A binder for this DinB-like domain-containing protein from Bacillales has to satisfy a chemically mixed surface. Histidines, glutamates and other polar groups lie among aromatic and aliphatic side chains, so covering the greasy parts also means finding partners for polar atoms that lose their water. Every structure and binding outcome here comes from prediction, and none has been measured.

Target sequence: MSEQKRKILEHYEQSIAWASGLRVLTEEQWRTPIAEGKWTIAEIIGHLHPWDEFVVSQRLPYLFKNAPLPKGPNAEDINQQAAAISRKRTKEDTISEFVAGRRKLITAIEQLEDELWTQTFRIGQTELSLFSYFSSLAEHDEHHFGQIRQICHARS

The starting design is a minibinder of 66 residues with three helices: MTAAELRMARLQQQLKQAVLRASGGATNAELERVFERFIRRNGDATPEEVQKLRDFYEELMRSFGN

Computed backbone of the complex, before any changes:
Amino acid sequence: MSEQKRKILEHYEQSIAWASGLRVLTEEQWRTPIAEGKWTIAEIIGHLHPWDEFVVSQRLPYLFKNAPLPKGPNAEDINQQAAAISRKRTKEDTISEFVAGRRKLITAIEQLEDELWTQTFRIGQTELSLFSYFSSLAEHDEHHFGQIRQICHARS
Amino acid sequence: MTAAELRMARLQQQLKQAVLRASGGATNAELERVFERFIRRNGDATPEEVQKLRDFYEELMRSFGN
Repeated sequence: MSEQKRKILEHYEQSIAWASGLRVLTEEQWRTPIAEGKWTIAEIIGHLHPWDEFVVSQRLPYLFKNAPLPKGPNAEDINQQAAAISRKRTKEDTISEFVAGRRKLITAIEQLEDELWTQTFRIGQTELSLFSYFSSLAEHDEHHFGQIRQICHARS
Repeated sequence: MTAAELRMARLQQQLKQAVLRASGGATNAELERVFERFIRRNGDATPEEVQKLRDFYEELMRSFGN
């Protein structure tokens, strides 16, 4: 297993453990906006799930094909729909769906052949490796996890 | 890596961080204003550099959920 692949898998495994720990939050904390006018913790966690599904179903199978990538859905629509769903679902259902979906993503990453990690691909005009692509997704995760940590620390 | 390539990589990372700071429920219009402000603050960017930053921004929007 390449060192790059191991580092990416380590991030996703740690994110599952971290998100599972959010079950200890009260309902009030879970529904607290990360900042004035922004999403709640529920909405932040909820919106990550459909993007993990998008990566599994619409990115990874096509990245190394000699054909255009499938058109992605409208990002604003996905985010609005996911946030709305999280407002209606329980904390447990939201966290469980995130964890299960992220385990599917881990499996898909594990199945990527090691030789692919030395290759590049294009998304639009941007040339990427698997490592730079997943590192960018991990940075997005860590930004949101940081937002949640700040509000949980401030209310402790 | 050339000086020009290093400059573009730095600009792209700075733009990404500005977009991330605004994320977490932002509308497309709000994020577009973040991009526009970034370009204004980097007024020495050439038209070619601005186009590369626009392409990079659009890829962020297709890759991230907000």

Each variant makes a few swaps in the template, meaning the best design so far, and is compared with it. All swaps are in the binder.

## Positions 22 and 64

What do two methionines, A22M and F64M, do? Predicted binding is sharply reduced. In the template, Ala22 ends the first helix and grazes target Lys38, while Phe64 in the tail rests against target Ser136, Leu137 and His140. The variant cannot be placed reliably. Losing the flat ring may matter, but so may the added bulk at 22.

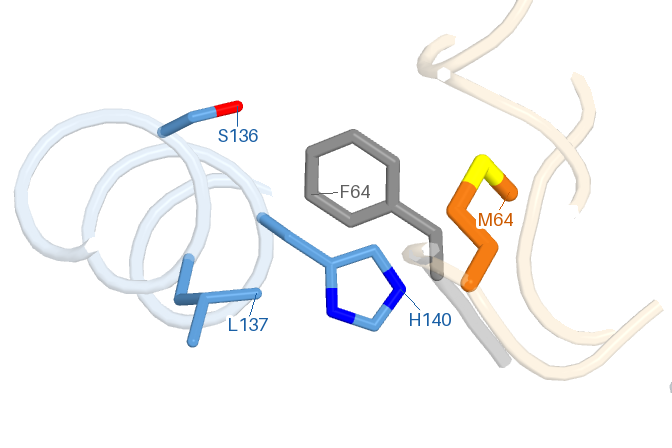
F64M is overlaid on the template's pose, with the old side chain gray, the new one orange, and target Ser136, Leu137 and His140 blue. Only one of the repeated predictions is pictured each time, with dashes for its possible hydrogen bonds; the text counts only contacts that most of the models share.

## Positions 24 and 59

How does G24Y fare with E59A? The pair is far inferior by the score, with no dependable pose. The template's loop residue Gly24 makes a backbone-to-backbone hydrogen bond with target Trp39, and its Glu59, in the third helix, lies against target Ile123. Glycine allows close approach and unusual backbone angles, which tyrosine might prevent.

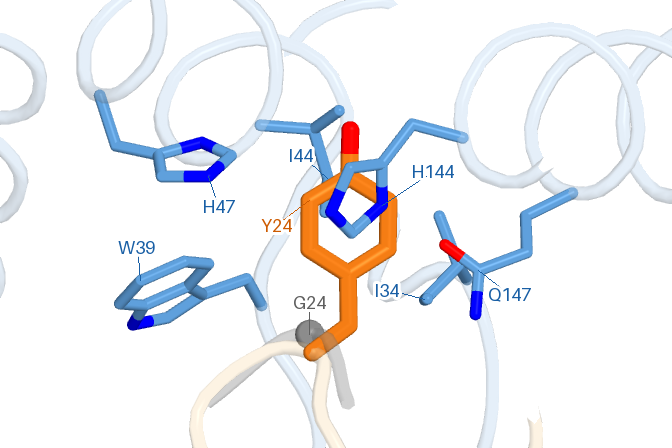
G24Y is laid onto the template's pose near target Trp39, His144 and Gln147.

## Positions 20, 24 and 66

What follows from L20M, G24L and N66D? Predicted binding is greatly reduced, and the docking becomes uncertain. The template's Leu20, in the first helix, covers target Glu139, His140 and His143. Its terminal Asn66 leans on target Trp39, the partner of binder Gly24, and bonds through its backbone to target His144. With three contact points changed, no single swap can be blamed.

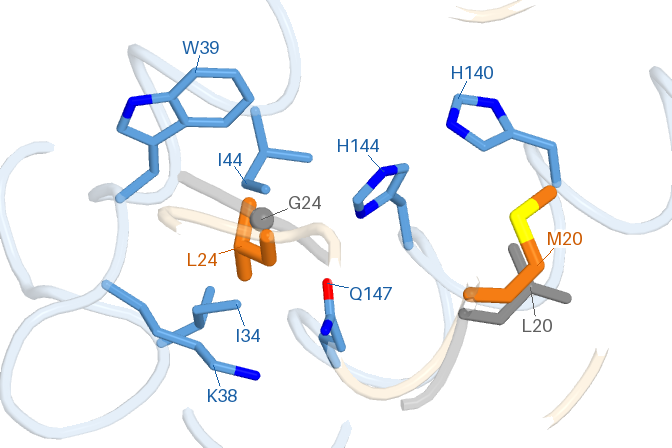
L20M and G24L are overlaid on the template's pose beside target Lys38, Trp39 and His140.

## Positions 21 and 55

Does R21L with D55E make a difference? It leaves predicted binding much reduced. Binder Arg21 hydrogen-bonds through its backbone to target Lys38, and binder Asp55 only brushes target Gln125. Leucine could offer the same backbone bond and glutamate keeps the charge, so these contacts do not explain why the variant lacks a clear pose.

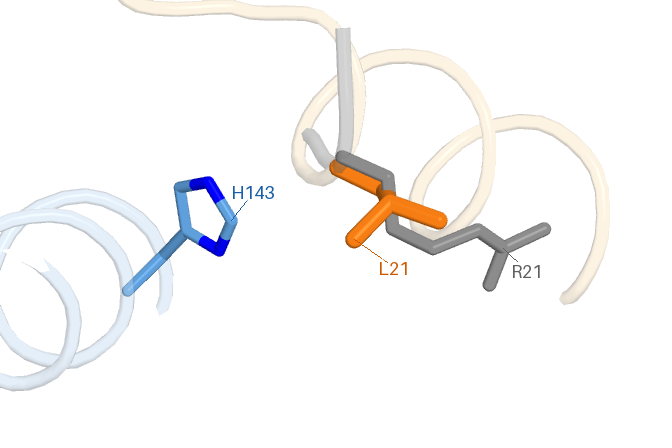
R21L is shown with target His143.

## Positions 25 and 27

How does the binder's first loop take G25H and T27R? The variant is far inferior by the score and has no trustworthy placement. In the template, Gly25 lightly touches target Trp39, as Thr27 does target Glu76. Larger side chains might distort the loop that presents the binder's Gly24.

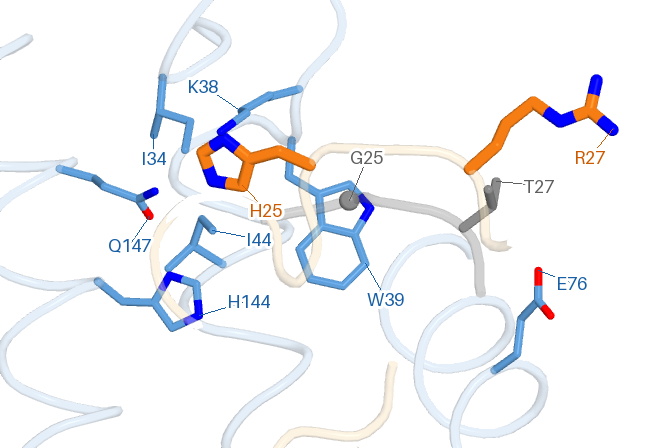
G25H and T27R are laid onto the template's pose near target Lys38, Trp39 and Glu76.

## Positions 16, 28 and 61

What happens with a swap in each helix, K16Q, N28F and M61Q? Predicted binding is strongly reduced. The template's Lys16 forms a salt bridge with target Glu139 and a hydrogen bond to target Ser136. Its Asn28 bonds to target Glu76, and its Met61 skims target Ala75. No reliable complex emerges, perhaps partly because phenylalanine cannot replace asparagine's hydrogen bond.

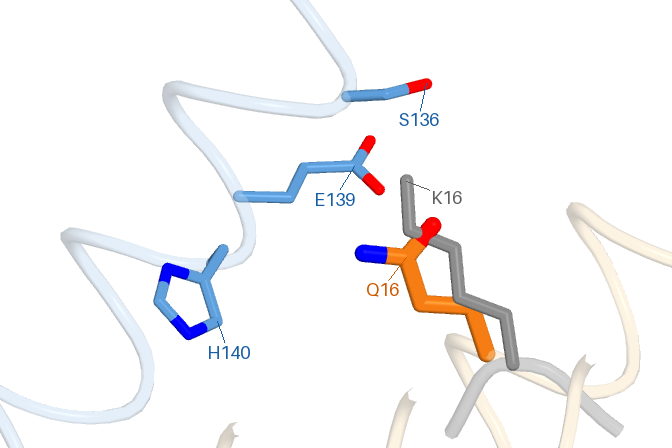
K16Q appears with target Ser136, Glu139 and His140.

## Positions 16, 21 and 64

Where do K16N, R21M and F64H lead? To a design far inferior by the score, whose position on the target is unresolved. The first helix gives up two positive charges, including the partner of target Glu139, and a more polar ring replaces the one that met target Leu137. Any of these could contribute.

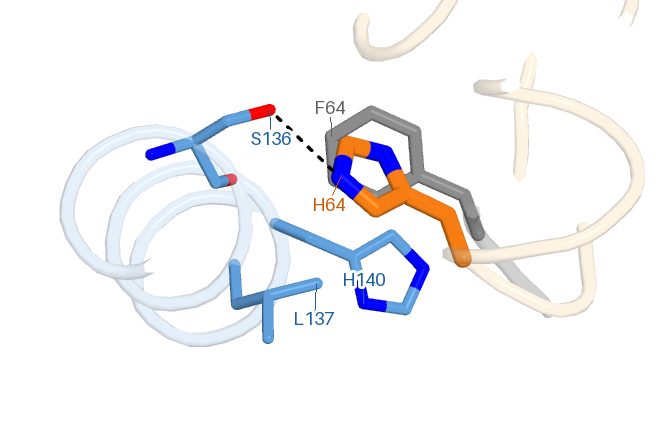
F64H is shown beside target Ser136, Leu137 and His140.

## Positions 21 and 64

And if F64H comes with R21E? Predicted binding is reduced, though less severely, and the pose is again uncertain. Binder Lys16 is retained here, but the residue whose backbone bonds to target Lys38 reverses its charge, so histidine's own effect remains unknown.

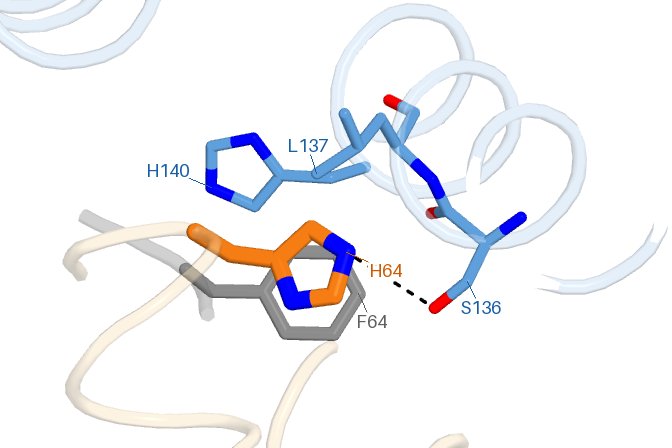
Target Ser136, Leu137 and His140 are drawn around F64H.

## Positions 62 and 65

What is the effect of R62S and G65K? By the score, the variant is far inferior, and it finds no convincing pose. The template's Arg62 just reaches target Trp51, Phe54 and Arg59, while its Gly65 backbone bonds to target Asn79. Lysine may restrict a tail shape that glycine permits.

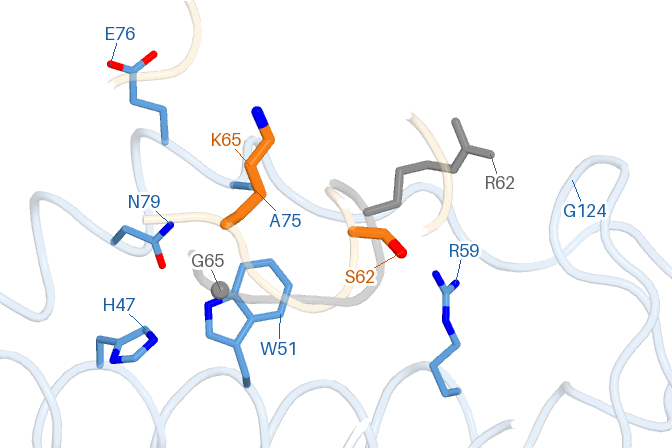
R62S and G65K are overlaid on the template's pose near target Trp51, Arg59 and Asn79.

## Positions 17 and 59

How do Q17L and E59S compare with the template? Predicted binding is heavily reduced, with no reliable structure to inspect. Leucine's side chain cannot make the hydrogen bond from binder Gln17 to target Glu139, and serine offers less surface than binder Glu59 to target Ile123. Either loss is a plausible cause.

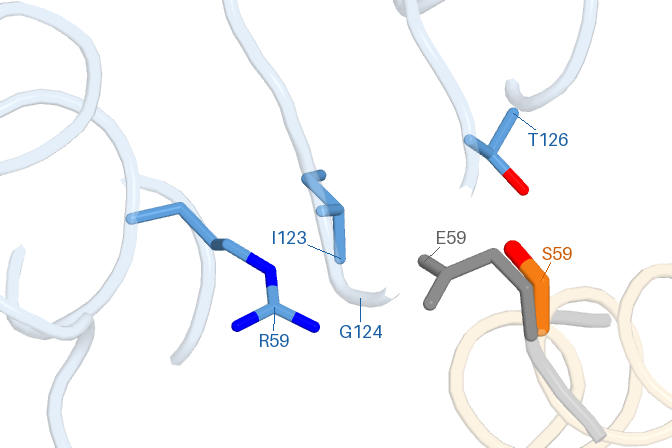
E59S is laid onto the template's pose beside target Ile123, Gly124 and Thr126.

## Positions 16 and 64

What comes of K16L with F64T? Predicted binding is essentially unchanged, and the starting design remains the template. Binder Leu16 lies against target Ser136 and Glu139 without lysine's polar bonds. Binder Thr64 still meets target Leu137 and His140, but loses Ser136.

Elsewhere, binder Gln12 gains a hydrogen bond to target Thr126, and binder Gln51 and Lys52 settle against target Gln125. These gains may offset the losses. In this combination, neither the salt bridge nor the ring is indispensable.

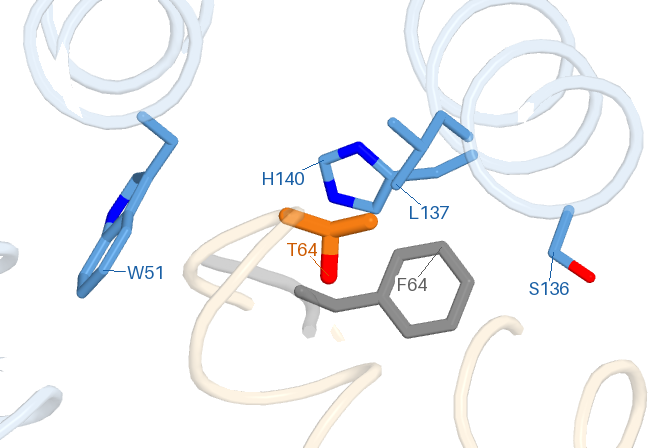
F64T is shown with target Trp51, Ser136, Leu137 and His140.

## Positions 24 and 61

Do G24E and M61F suit the site? They prove far inferior by the score, leaving the pose undetermined. Binder Met61 has only a glancing contact with target Ala75, whereas binder Gly24 bonds to the backbone of target Trp39. Aromatic, aliphatic and acidic replacements at 24 have now fared alike, suggesting a need for glycine, although none is tested alone.

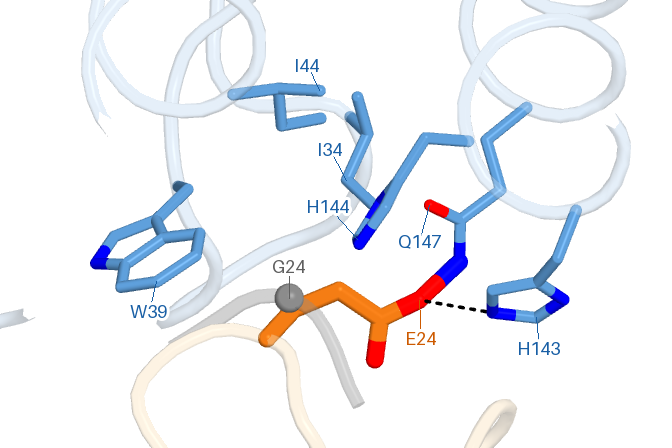
G24E appears among target Trp39, His143, His144 and Gln147.

## Positions 13, 62 and 63

What do Q13R, R62E and S63Q bring? Predicted binding is improved, and all three swaps enter the template. Binder Arg13 loses glutamine's hydrogen bond to target Glu139 and has no steady partner. Binder Glu62 grazes only target Trp51, while binder Gln63 extends serine's light contact with target Leu137 to Trp51, Tyr133 and Ser136.

Nearby, binder Glu59 leaves target Ile123 and hydrogen-bonds to target Thr126 and the backbone of target Gln125. These bonds may account for the gain, as might removing a positive charge near target Arg59, but no swap is isolated.

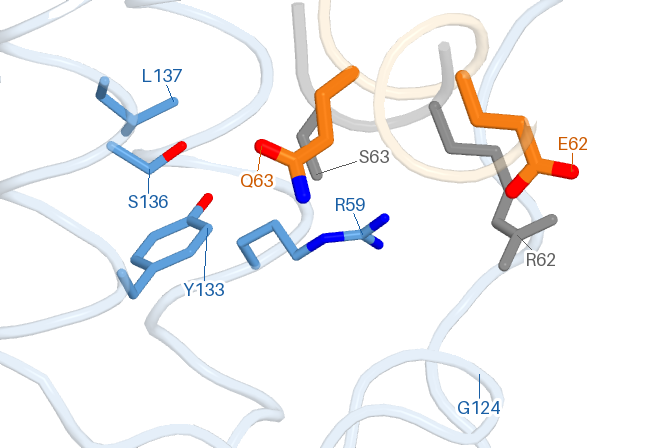
R62E and S63Q are shown with target Arg59, Tyr133, Ser136 and Leu137.

## Positions 17, 65 and 66

How does the new template respond to Q17N, G65K and N66Q? Predicted binding is markedly reduced, and no credible pose remains. Shortening binder Gln17 may put target Glu139 out of reach. In the binder's tail, Gly65 brushes target Ala75 and Asn79, while Asn66 rests on target Trp39 and makes backbone bonds to target His140 and His144. Enlarging both could unseat it.

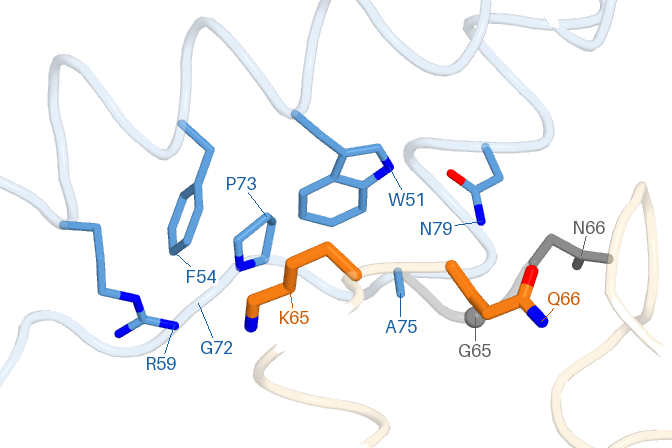
G65K and N66Q appear with target Trp51, Arg59, Ala75 and Asn79.

## Positions 22 and 62

What about the hydrophobic swaps A22W and E62I? The result is far inferior by the score. Binder Trp22 only grazes target Lys38, as alanine does, and binder Ile62 lightly touches target Trp51 and now Arg59.

Binder Glu59 gives up its bonds to target Gln125 and Thr126 and returns to Ile123, while binder Leu20 loses target His140. New contacts from binder Ser23 to target His143 and binder Phe64 to target Ser136 apparently do not compensate.

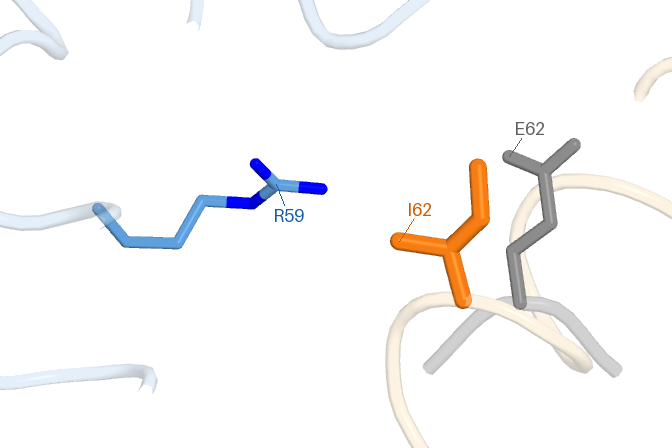
E62I is shown beside target Arg59.

## Positions 16 and 59

What happens when K16F joins E59D? Predicted binding is greatly improved, and both swaps are carried forward. Binder Phe16 lies across target Ser136 and Glu139. Lysine's polar bonds disappear, but binder Arg13 takes over the salt bridge to Glu139.

Binder Asp59 keeps glutamate's hydrogen bonds, adds one to the backbone of target Thr126, and nestles against target Gly124 and Thr126. Backbone amides are good partners for a carboxylate, and the shorter side chain may hold it more snugly. Binder Asp55 also closes on target Gln125, and the backbone of binder Glu62 bonds to target Arg59. How the gain divides between the swaps is unknown.

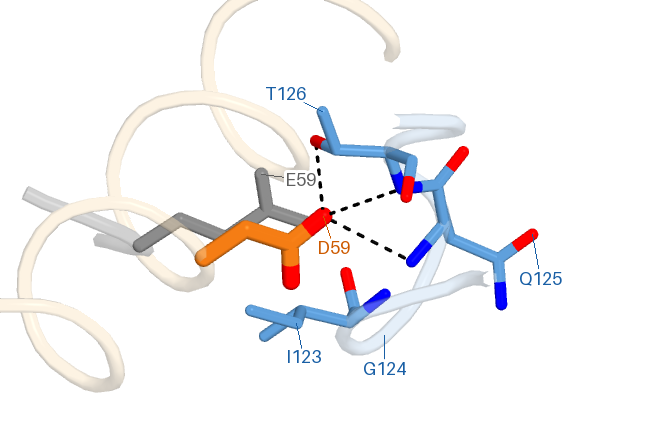
E59D is drawn with target Ile123, Gly124, Gln125 and Thr126.

## Positions 21 and 56

How do R21K and F56E perform? Predicted binding is steeply reduced. Binder Lys21 keeps the charge but loses the backbone bond to target Lys38 and merely skims target His143. Binder Glu56, like phenylalanine before it, just reaches target Thr126, and binder Gln63 slips off target Tyr133. Another acid near the binder's Asp55 and Asp59 might unsettle the third helix.

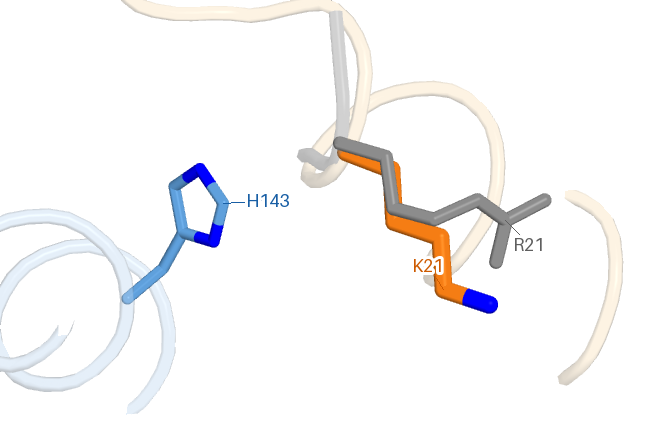
R21K appears beside target His143.

## Positions 31 and 63

What do L31F and Q63M change? The variant is superior by the score and becomes the template. Position 31, in the binder's second helix, has no stable target contact before or after. Binder Met63 sits against target Ile123 and Tyr133, as glutamine does, while binder Glu62 loses its backbone bond to target Arg59. The contacts alone do not explain the gain. Methionine may better suit these largely nonpolar neighbors, or Phe31 may help the binder's own fold.

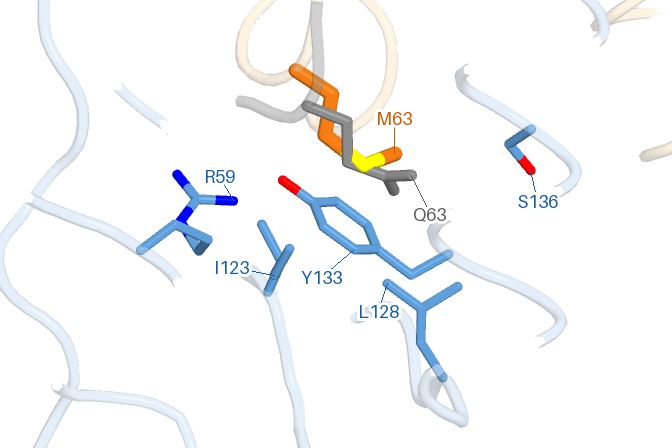
Q63M is shown with target Ile123, Leu128 and Tyr133.

## What this target wants

The best design is far superior to the start by the score and has a confidently predicted interface. It carries Q13R, K16F, L31F, E59D, R62E and S63M, the last by way of glutamine.

Final sequence: MTAAELRMARLQRQLFQAVLRASGGATNAEFERVFERFIRRNGDATPEEVQKLRDFYEDLMEMFGN

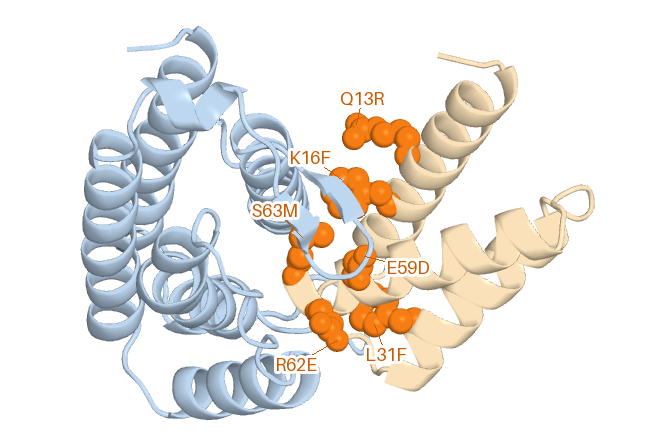
The whole final complex shows the target in pale blue and the binder in pale orange, with side chains that differ from the start as orange spheres.

Along the binder's first helix, the predictions favor surrounding target Glu139 with both polar and nonpolar groups: Arg13 for a salt bridge, Gln17 for a hydrogen bond, and Phe16 and Leu20 for packing. In the third helix, they favor a short acid at 59 for target Gln125 and Thr126, supported by binder Asp55 and Phe56, and a flexible nonpolar residue at 63 against target Ile123 and Tyr133.

Backbone bonds carry much of the rest, joining binder residues 22 to 24 to target Lys38, Trp39 and Gln147, and binder Asn66 to target His144. Binder Asn28 supplies an amide for target Glu76, and binder Phe64 covers target Leu137 and His140, though threonine is tolerated there alongside K16L.

The predictions disfavor replacing the binder's glycines at 24, 25 and 65, exchanging its Arg21, Gln17 or Asn66, enlarging its Ala22, or removing its acid at 59. Because every swap comes with others, these preferences are firmer for the combinations than for any single position.